# A two-helix minibinder against an Achromatium chemoreceptor zinc-binding domain protein

The target is a chemoreceptor zinc-binding domain-containing protein from unclassified Achromatium, possibly a single domain of it.

Target sequence: MAVKHAFNASVAKLQHEMWKNKIITFLNGGPVPTEVSHRECQLGKWLYEEGGKEEYGSLPEMRHLEKEHTKFHDVIKQAIAMQQAGNEKEAWNLYESLKPLSKELLAIIDTLSNKLKQNKAS

Starting binder, 69 residues: MSKTKRRRMRRDKALEEANEELLNLFLEVRRELPRSPDGSQRMRLKQTIIEAIENLLQRRIQKAKKRKQ

Structure prediction before any mutation:
Amino acid sequence: MAVKHAFNASVAKLQHEMWKNKIITFLNGGPVPTEVSHRECQLGKWLYEEGGKEEYGSLPEMRHLEKEHTKFHDVIKQAIAMQQAGNEKEAWNLYESLKPLSKELLAIIDTLSNKLKQNKAS
Amino acid sequence: MSKTKRRRMRRDKALEEANEELLNLFLEVRRELPRSPDGSQRMRLKQTIIEAIENLLQRRIQKAKKRKQ
């Protein structure tokens, strides 16, 4: 089956920048984030439930996206767990490590988007 | 300056930086909304924009609570 809808780079980038905001809000006393798995966000659903990986999984850019996306969400999970365990210092260190991961993830989202546009045009 | 005060200042700066980064990206994405090629992608953009606004408002509510206490 072809993908359910086209890859939306702007949605993916904004949502992952919002994850950084959700974590820092939580670390400052805000609500505990839910649905934090890389498979539960909209990009994850597009990849694993809506045909993205089935259609484009052989592309090196897609493998790079999957790696960085999974790593980003794993650090999110670890930061939440550390804060809930009372290790506030480590939770904040993990939050700081999200900054370079976010930049890499946003860059690979753009790279993949351009690749997918080239494939459609050719 | 105490460790507690220095930690508070670093956290406040990190919150401001995170909010600014999200706002900048939100403004970029907002410019794309009228140029979306189909209605379902535009609706997904609108939903994401609403979530971003809620994210930004959540920080203002948190800041207001801290000023009261």
């Amino acid at each position: 089956m072809a993908v359910k809808h086209a890859f939306n780079a702007s949605v993916a980038k904004l949502q992952h920048e919002m994850w950084k905001n959700k974590i820092i809000t939580f670390l400052n006393g805000g609500p505990v984030p839910t649905e934090v798995s890389h498979r539960e966000c909209q990009l994850g659903k597009w990849l694993y439930e809506e045909g993205g990986k089935e259609e484009y999984g052989s592309l090196p850019e897609m493998r790079h996206l999957e790696k960085e996306h999974t790593k980003f969400h794993d650090v999110i999970k670890q930061a939440i767990a550390m804060q809930q365990a009372g290790n506030e210092k480590e939770a904040w260190n993990l939050y700081e490590s999200l900054k370079p991961l976010s930049k890499e993830l946003l860059a690979i989202i753009d790279t993949l988007s351009n690749k997918l546009k080239q494939n459609k045009a050719s | 300056m105490s460790k507690t005060k220095r930690r508070r200042m670093r956290r406040d700066k990190a919150l401001e930086e995170a909010n600014e980064e999200l706002l900048n990206l939100f403004l970029e994405v907002r410019r794309e909304l009228p140029r979306s090629p189909d209605g379902s992608q535009r609706m997904r953009l609108k939903q994401t924009i609403i979530e971003a606004i809620e994210n930004l408002l959540q920080r203002r509510i948190q800041k207001a609570k801290k000023r009261k206490q």

The starting design lays two helices against a mostly helical surface. On binder helix 1, Leu15, Leu22, Leu25 and Val29 cover a strip that includes target Ile24, Met18 and Leu14, while binder Arg11, Glu17 and Glu21 form salt bridges with target Glu88, Lys99 and Lys20, respectively. Binder helix 2 brings Leu45, Thr48, Ala52 and Asn55 against target Val11, Leu14 and Met18.

All structures and outcomes here come from computation rather than experiment. Each variant is compared with the parent sequence, meaning the best design so far. Residues belong to the binder unless labelled as the target's.

1. Probably, Leu45→Tyr with Gln58→Thr leaves the binder holding the target far less tightly. In the parent sequence, these helix 2 residues rest on target Val11 and on target Thr25 and Pro31, respectively. The variant cannot be placed reliably. A bulky ring may crowd target Val11, but neither replacement is tested alone.

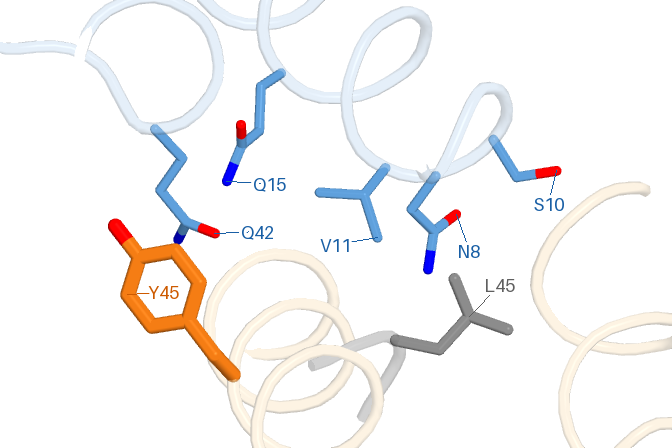
Leu45→Tyr, overlaid on the parent pose, with the old side chain gray, the new one orange and target residues, including Val11 and Gln42, blue. In every panel, a dashed line is a polar contact in that particular model; only those that persist from model to model count as bonds in the text.

2. When Arg44→Asn and Thr48→Ser are introduced, the predicted complex is far weaker. On helix 2, Arg44 touches target His5, and Thr48 nestles among target Val11, Leu14 and Gln15. Losing threonine's methyl group could loosen that packing, though there is no dependable structure to confirm it.

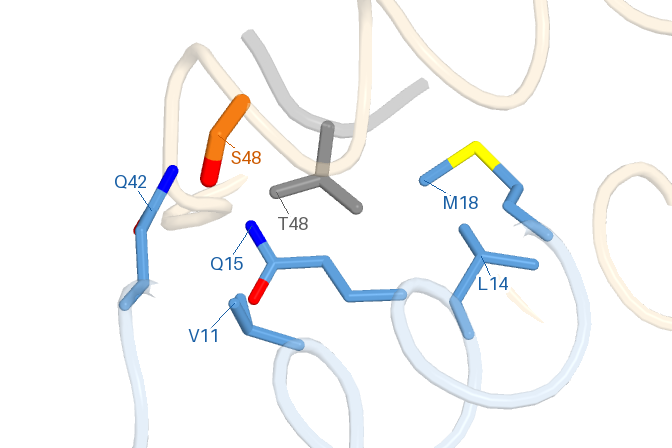
Thr48→Ser, overlaid on the parent pose, near target Val11, Leu14 and Gln15.

3. Ala14→Val has essentially no effect on predicted binding. This helix 1 alanine only grazes target Ile24, Trp92 and their neighbours, and valine merely brushes target Lys99. New hydrogen bonds from Gln62 and Lys66 may offset packing lost at Leu15 and Glu51. Alanine stays.

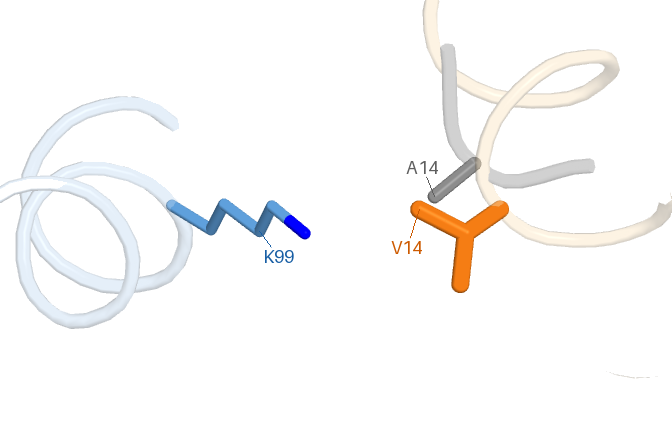
Ala14→Val beside target Lys99, with the old binder overlaid on the new pose.

4. Variant Glu51→Arg, modelled against the target, shows a loss in affinity. Glu51 on helix 2 lies against target Met18. Arginine is longer and reverses the charge, but its placement is too uncertain to say which difference matters.

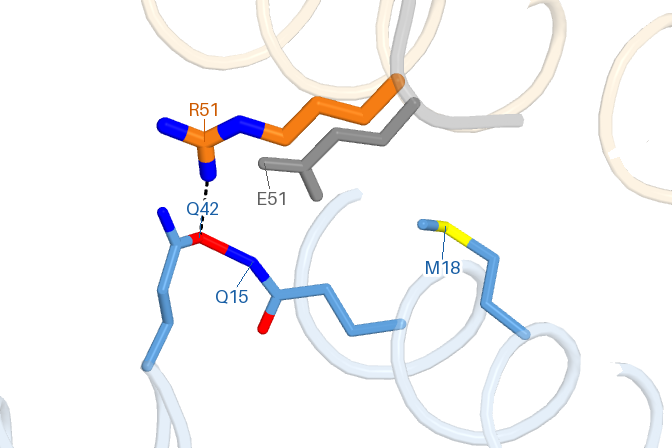
Glu51→Arg with target Gln15, Met18 and Gln42.

5. For Arg44→Lys, the model expects binding to hold. Lysine keeps the positive charge but gives up the contact with target His5, only skimming target Val11 and Gln42. That contact therefore seems dispensable, though the parent sequence keeps arginine.

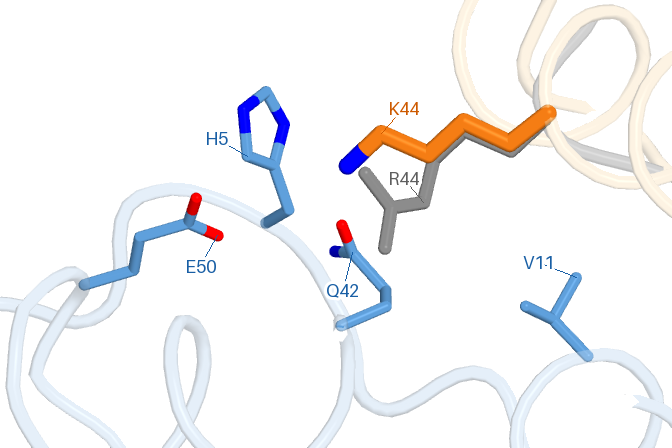
Arg44→Lys with target His5, Val11, Gln42 and Glu50.

6. In this model, Ala18→Arg with Leu22→Gly appears to leave the binder worse at binding. On helix 1, Ala18 makes a backbone hydrogen bond to target Asn21, and Leu22 covers target Glu17, Met18 and Asn21. No trustworthy arrangement emerges for the variant. Glycine removes a packing surface and tends to destabilize helices, while arginine may not fit.

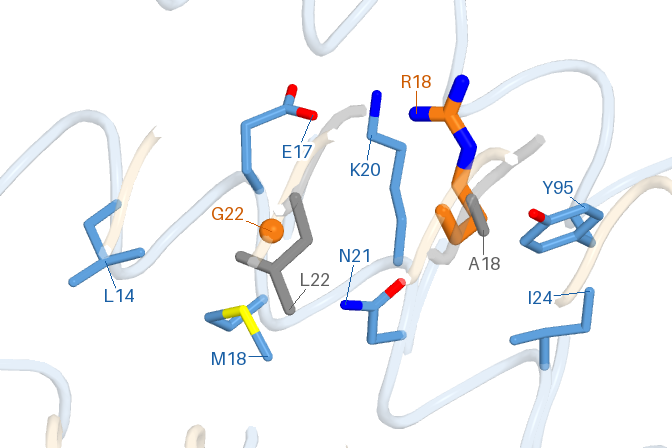
Ala18→Arg and Leu22→Gly with target Glu17, Met18, Lys20 and Asn21.

7. Ala18→Asp with Gln41→Arg probably leaves the binder attached far less tightly, with no well-defined position in the model. Aspartate puts a charge near target Asn21 and Ile24, where shedding water may be costly. On helix 2, arginine may disrupt Gln41's hydrogen bonds to target Asn8 and the backbone of target Ala6. Either could be responsible.

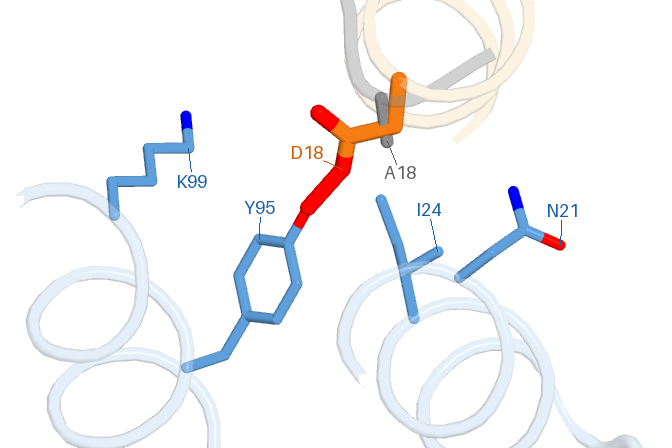
Ala18→Asp with target Asn21, Ile24, Tyr95 and Lys99.

8. When Arg11→Met and Asn55→Ser are introduced, the modelled complex is tighter. Arg11 lay against target Trp92 and paired with target Glu88; methionine instead rests on target Asn28, while Arg7 takes over the salt bridge and Arg10 the tryptophan contact. Ser55 keeps asparagine's contact with target Met18 and adds a hydrogen bond to target Asn21. The credit cannot be divided, and both enter the parent sequence.

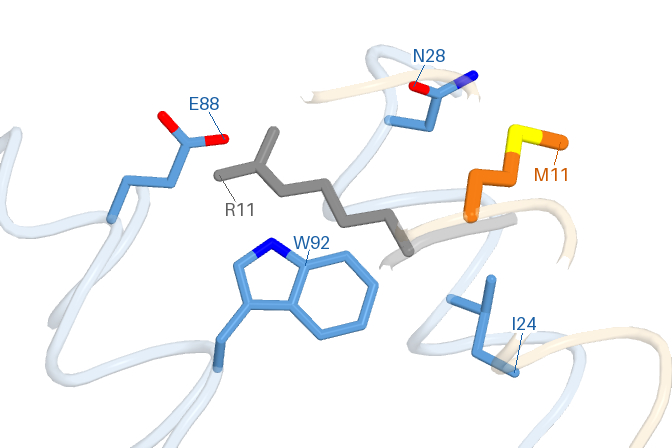
Arg11→Met with target Ile24, Asn28, Glu88 and Trp92.

9. Glu17→Gln greatly weakens predicted binding. Glu17 on helix 1 pairs with target Lys99, and the variant has no reliable docking position. Glutamine is nearly the same size but neutral, which suggests that the charge is what counts.

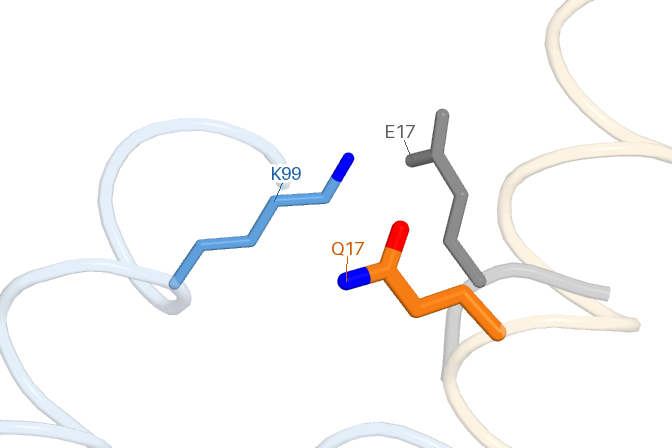
Glu17→Gln beside target Lys99.

10. Variant Ala18→Ser brings a computed gain in affinity. Alanine by now makes only glancing contact, whereas serine meets target Lys20 and hydrogen-bonds to target Asn21. Elsewhere, Leu25 reaches target Leu106 and Glu28 pairs with target Lys13. A small, neutral hydroxyl seems to suit a site where arginine and aspartate may not. Ser18 is carried forward.

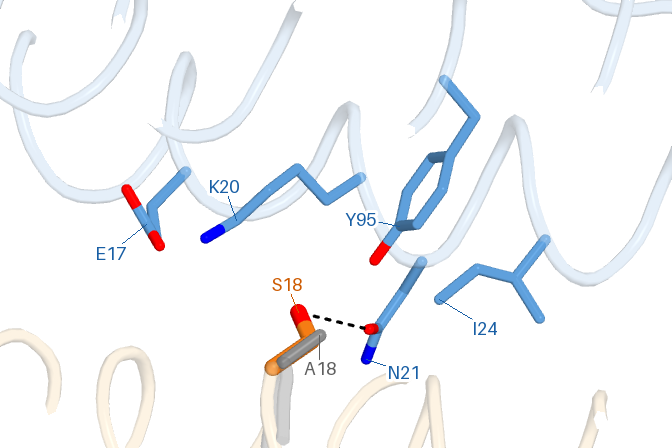
Ala18→Ser with target Lys20, Asn21 and Ile24.

11. For Asn19→Thr with Gln62→Val, the model expects binding to fall sharply. Asn19 on helix 1 hydrogen-bonds to target Asn21, which the shorter threonine hardly reaches. Gln62 on helix 2 has no lasting contact, and valine only grazes the target around its Gly29. The lost hydrogen bond is the likelier cause.

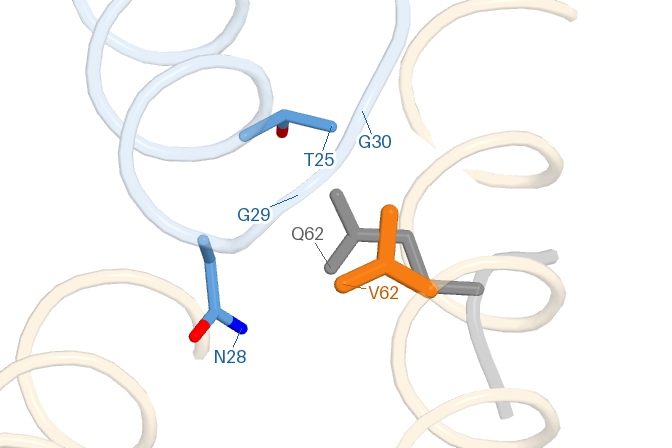
Gln62→Val near target Asn28, Gly29 and Gly30, with the old binder overlaid on the new pose.

12. In this model, Leu15→Gln appears to make the binder worse at binding. Leucine lies against target Asn21 and Ile24. Glutamine keeps the latter contact and hydrogen-bonds to target Thr25 and Asn28, but Leu25 and Ser55 lose contacts. Polar groups must give up water to bond, so the new bonds may not repay the loss of a hydrophobic side chain.

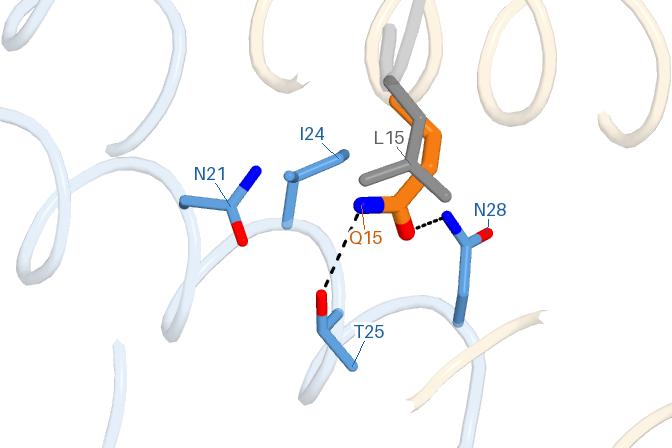
Leu15→Gln with target Asn21, Ile24, Thr25 and Asn28.

13. Probably, Glu28→His leaves the modelled binder gripping far less tightly. This helix 1 glutamate touches target Ser10 and forms a salt bridge with target Lys13. Histidine, mostly uncharged, sustains neither contact, so this charge pair also appears important.

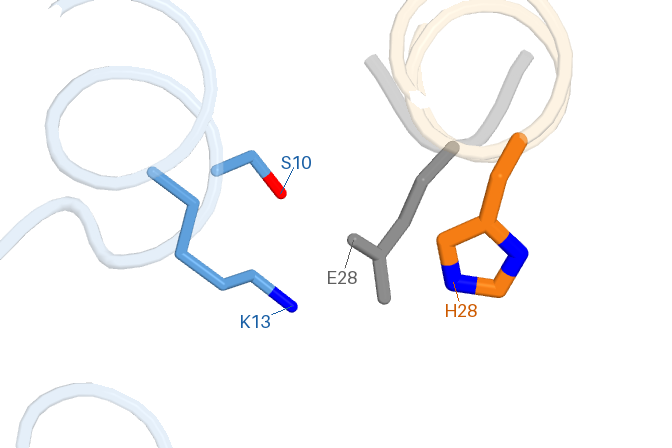
Glu28→His with target Ser10 and Lys13.

14. When Leu45→Asn is introduced, the predicted complex is far weaker. Both side chains touch target Val11, but an amide is presumably a poor partner for that nonpolar group. The effect spreads to helix 1, where Leu25 loses target Leu106 and Glu28 loses its salt bridge.

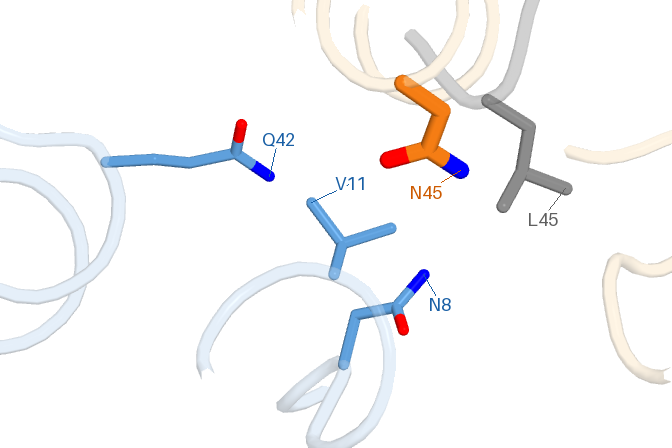
Leu45→Asn with target Asn8, Val11 and Gln42.

15. Leu15→Ser with Lys66→Leu is predicted to weaken binding greatly. Leu15 covers target Asn21 and Ile24, while Lys66 on helix 2 has no stable partner on the target. The variant's placement is uncertain, but the result fits the preference for a hydrophobic residue at position 15 that glutamine suggested.

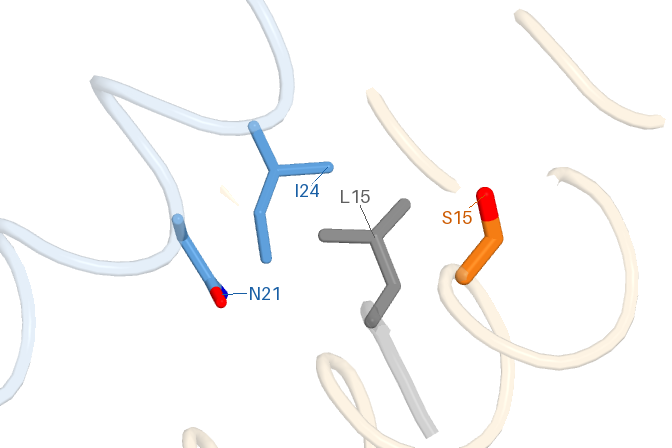
Leu15→Ser, overlaid on the parent pose, with target Asn21 and Ile24.

16. The variant with Asp12→Leu and Phe26→Thr shows a gain in predicted affinity. Both sit on helix 1. Before and after, position 12 makes no consistent target contact and position 26 only brushes target Leu14. Leu45, Thr48 and Gln58 each even lose a contact, so the contacts do not explain the gain. Both replacements join the parent sequence.

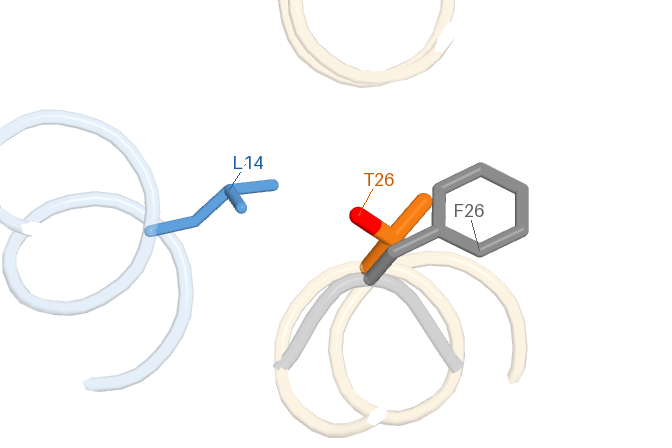
Phe26→Thr beside target Leu14.

17. For Asn19→Thr with Ile61→Val, binding is expected to fall steeply. The hydrogen bond from position 19 to target Asn21 disappears again, and Met11, Leu15 and Ser18 lose packing. Position 61 on helix 2 has no persistent target contact in either form, which points toward Asn19.

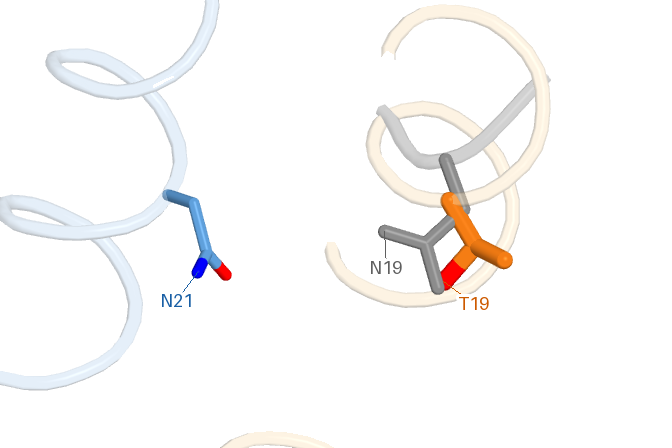
Asn19→Thr beside target Asn21.

18. In this model, Asn24→Ala with Lys66→Leu appears to leave the binder far worse at binding. Neither Asn24 on helix 1 nor its replacement engages the target steadily, and Leu66 adds just a glancing touch on target Asn28. Ser18 nevertheless loses its contacts with target Lys20 and Asn21. The effect seems indirect, and the local contacts do not account for it.

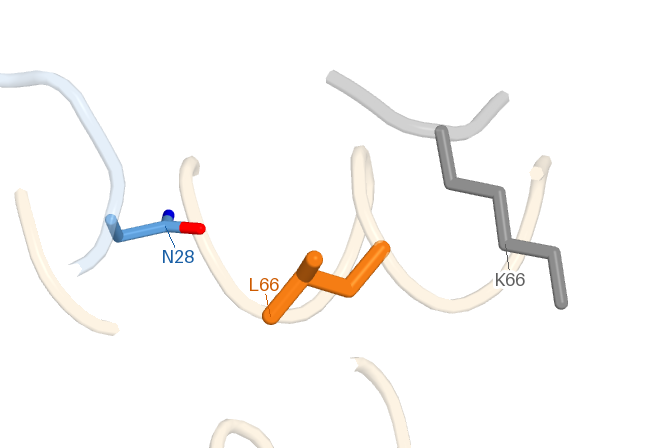
Lys66→Leu beside target Asn28, with the old binder overlaid on the new pose.

19. Asn19→Thr with Thr48→Ala probably leaves the modelled binder holding on far less tightly. Position 19 once more loses its bond to target Asn21, and position 48 shifts from target Leu14 to target Val11. All three variants containing Thr19 fare badly, which implicates it without isolating it.

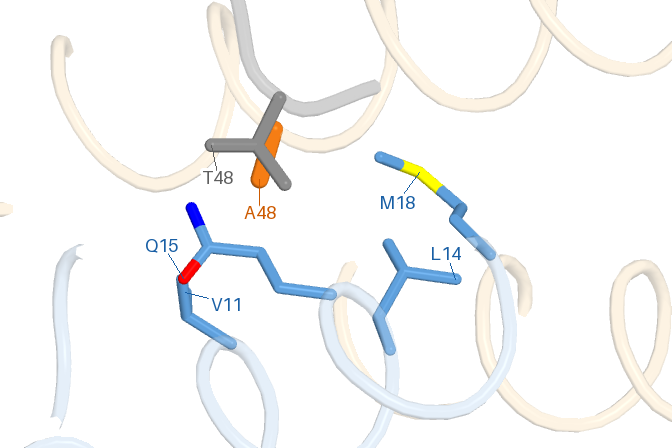
Thr48→Ala with target Val11, Leu14, Gln15 and Met18.

The best design is variant 16, which carries Arg11→Met, Asp12→Leu, Ala18→Ser, Phe26→Thr and Asn55→Ser. It is predicted to bind far better than the starting design, and its interface is modelled with confidence.

Final binder: MSKTKRRRMRMLKALEESNEELLNLTLEVRRELPRSPDGSQRMRLKQTIIEAIESLLQRRIQKAKKRKQ

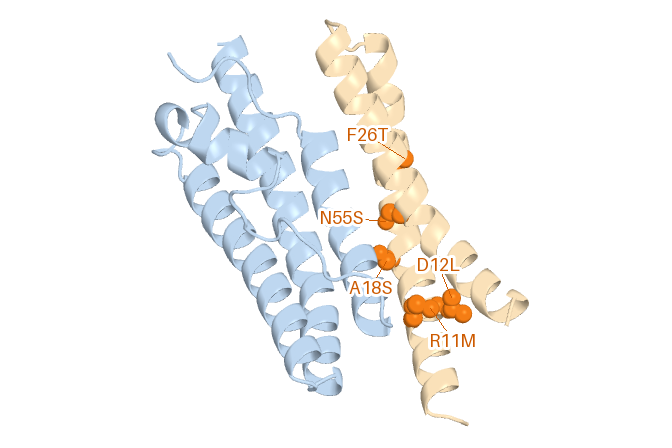
The whole final complex, with the target pale blue, the binder pale orange and side chains that differ from the start as orange spheres.

The predictions favor a binder whose first helix carries most of the interface. Nonpolar Met11, Ala14 and Leu15 cover target Ile24, while Leu22, Leu25 and Val29, helped by Thr48 and Ala52 on helix 2, surround target Leu14. Between these patches, target Asn21 is best served by compact, neutral hydrogen-bonding partners: Ser18, Asn19 and Ser55. Acidic side chains are favored at positions 17 and 28, opposite target Lys99 and Lys13, and Arg7 supplies a positive partner for target Glu88.

The predictions argue against neutralizing Glu17 or Glu28, making Leu15 or Leu45 polar, or putting arginine at position 51. Less certainly, because these were tried only in pairs, they disfavor threonine at 19, a charge at 18, smaller side chains at 22 or 48, and leucine at 66.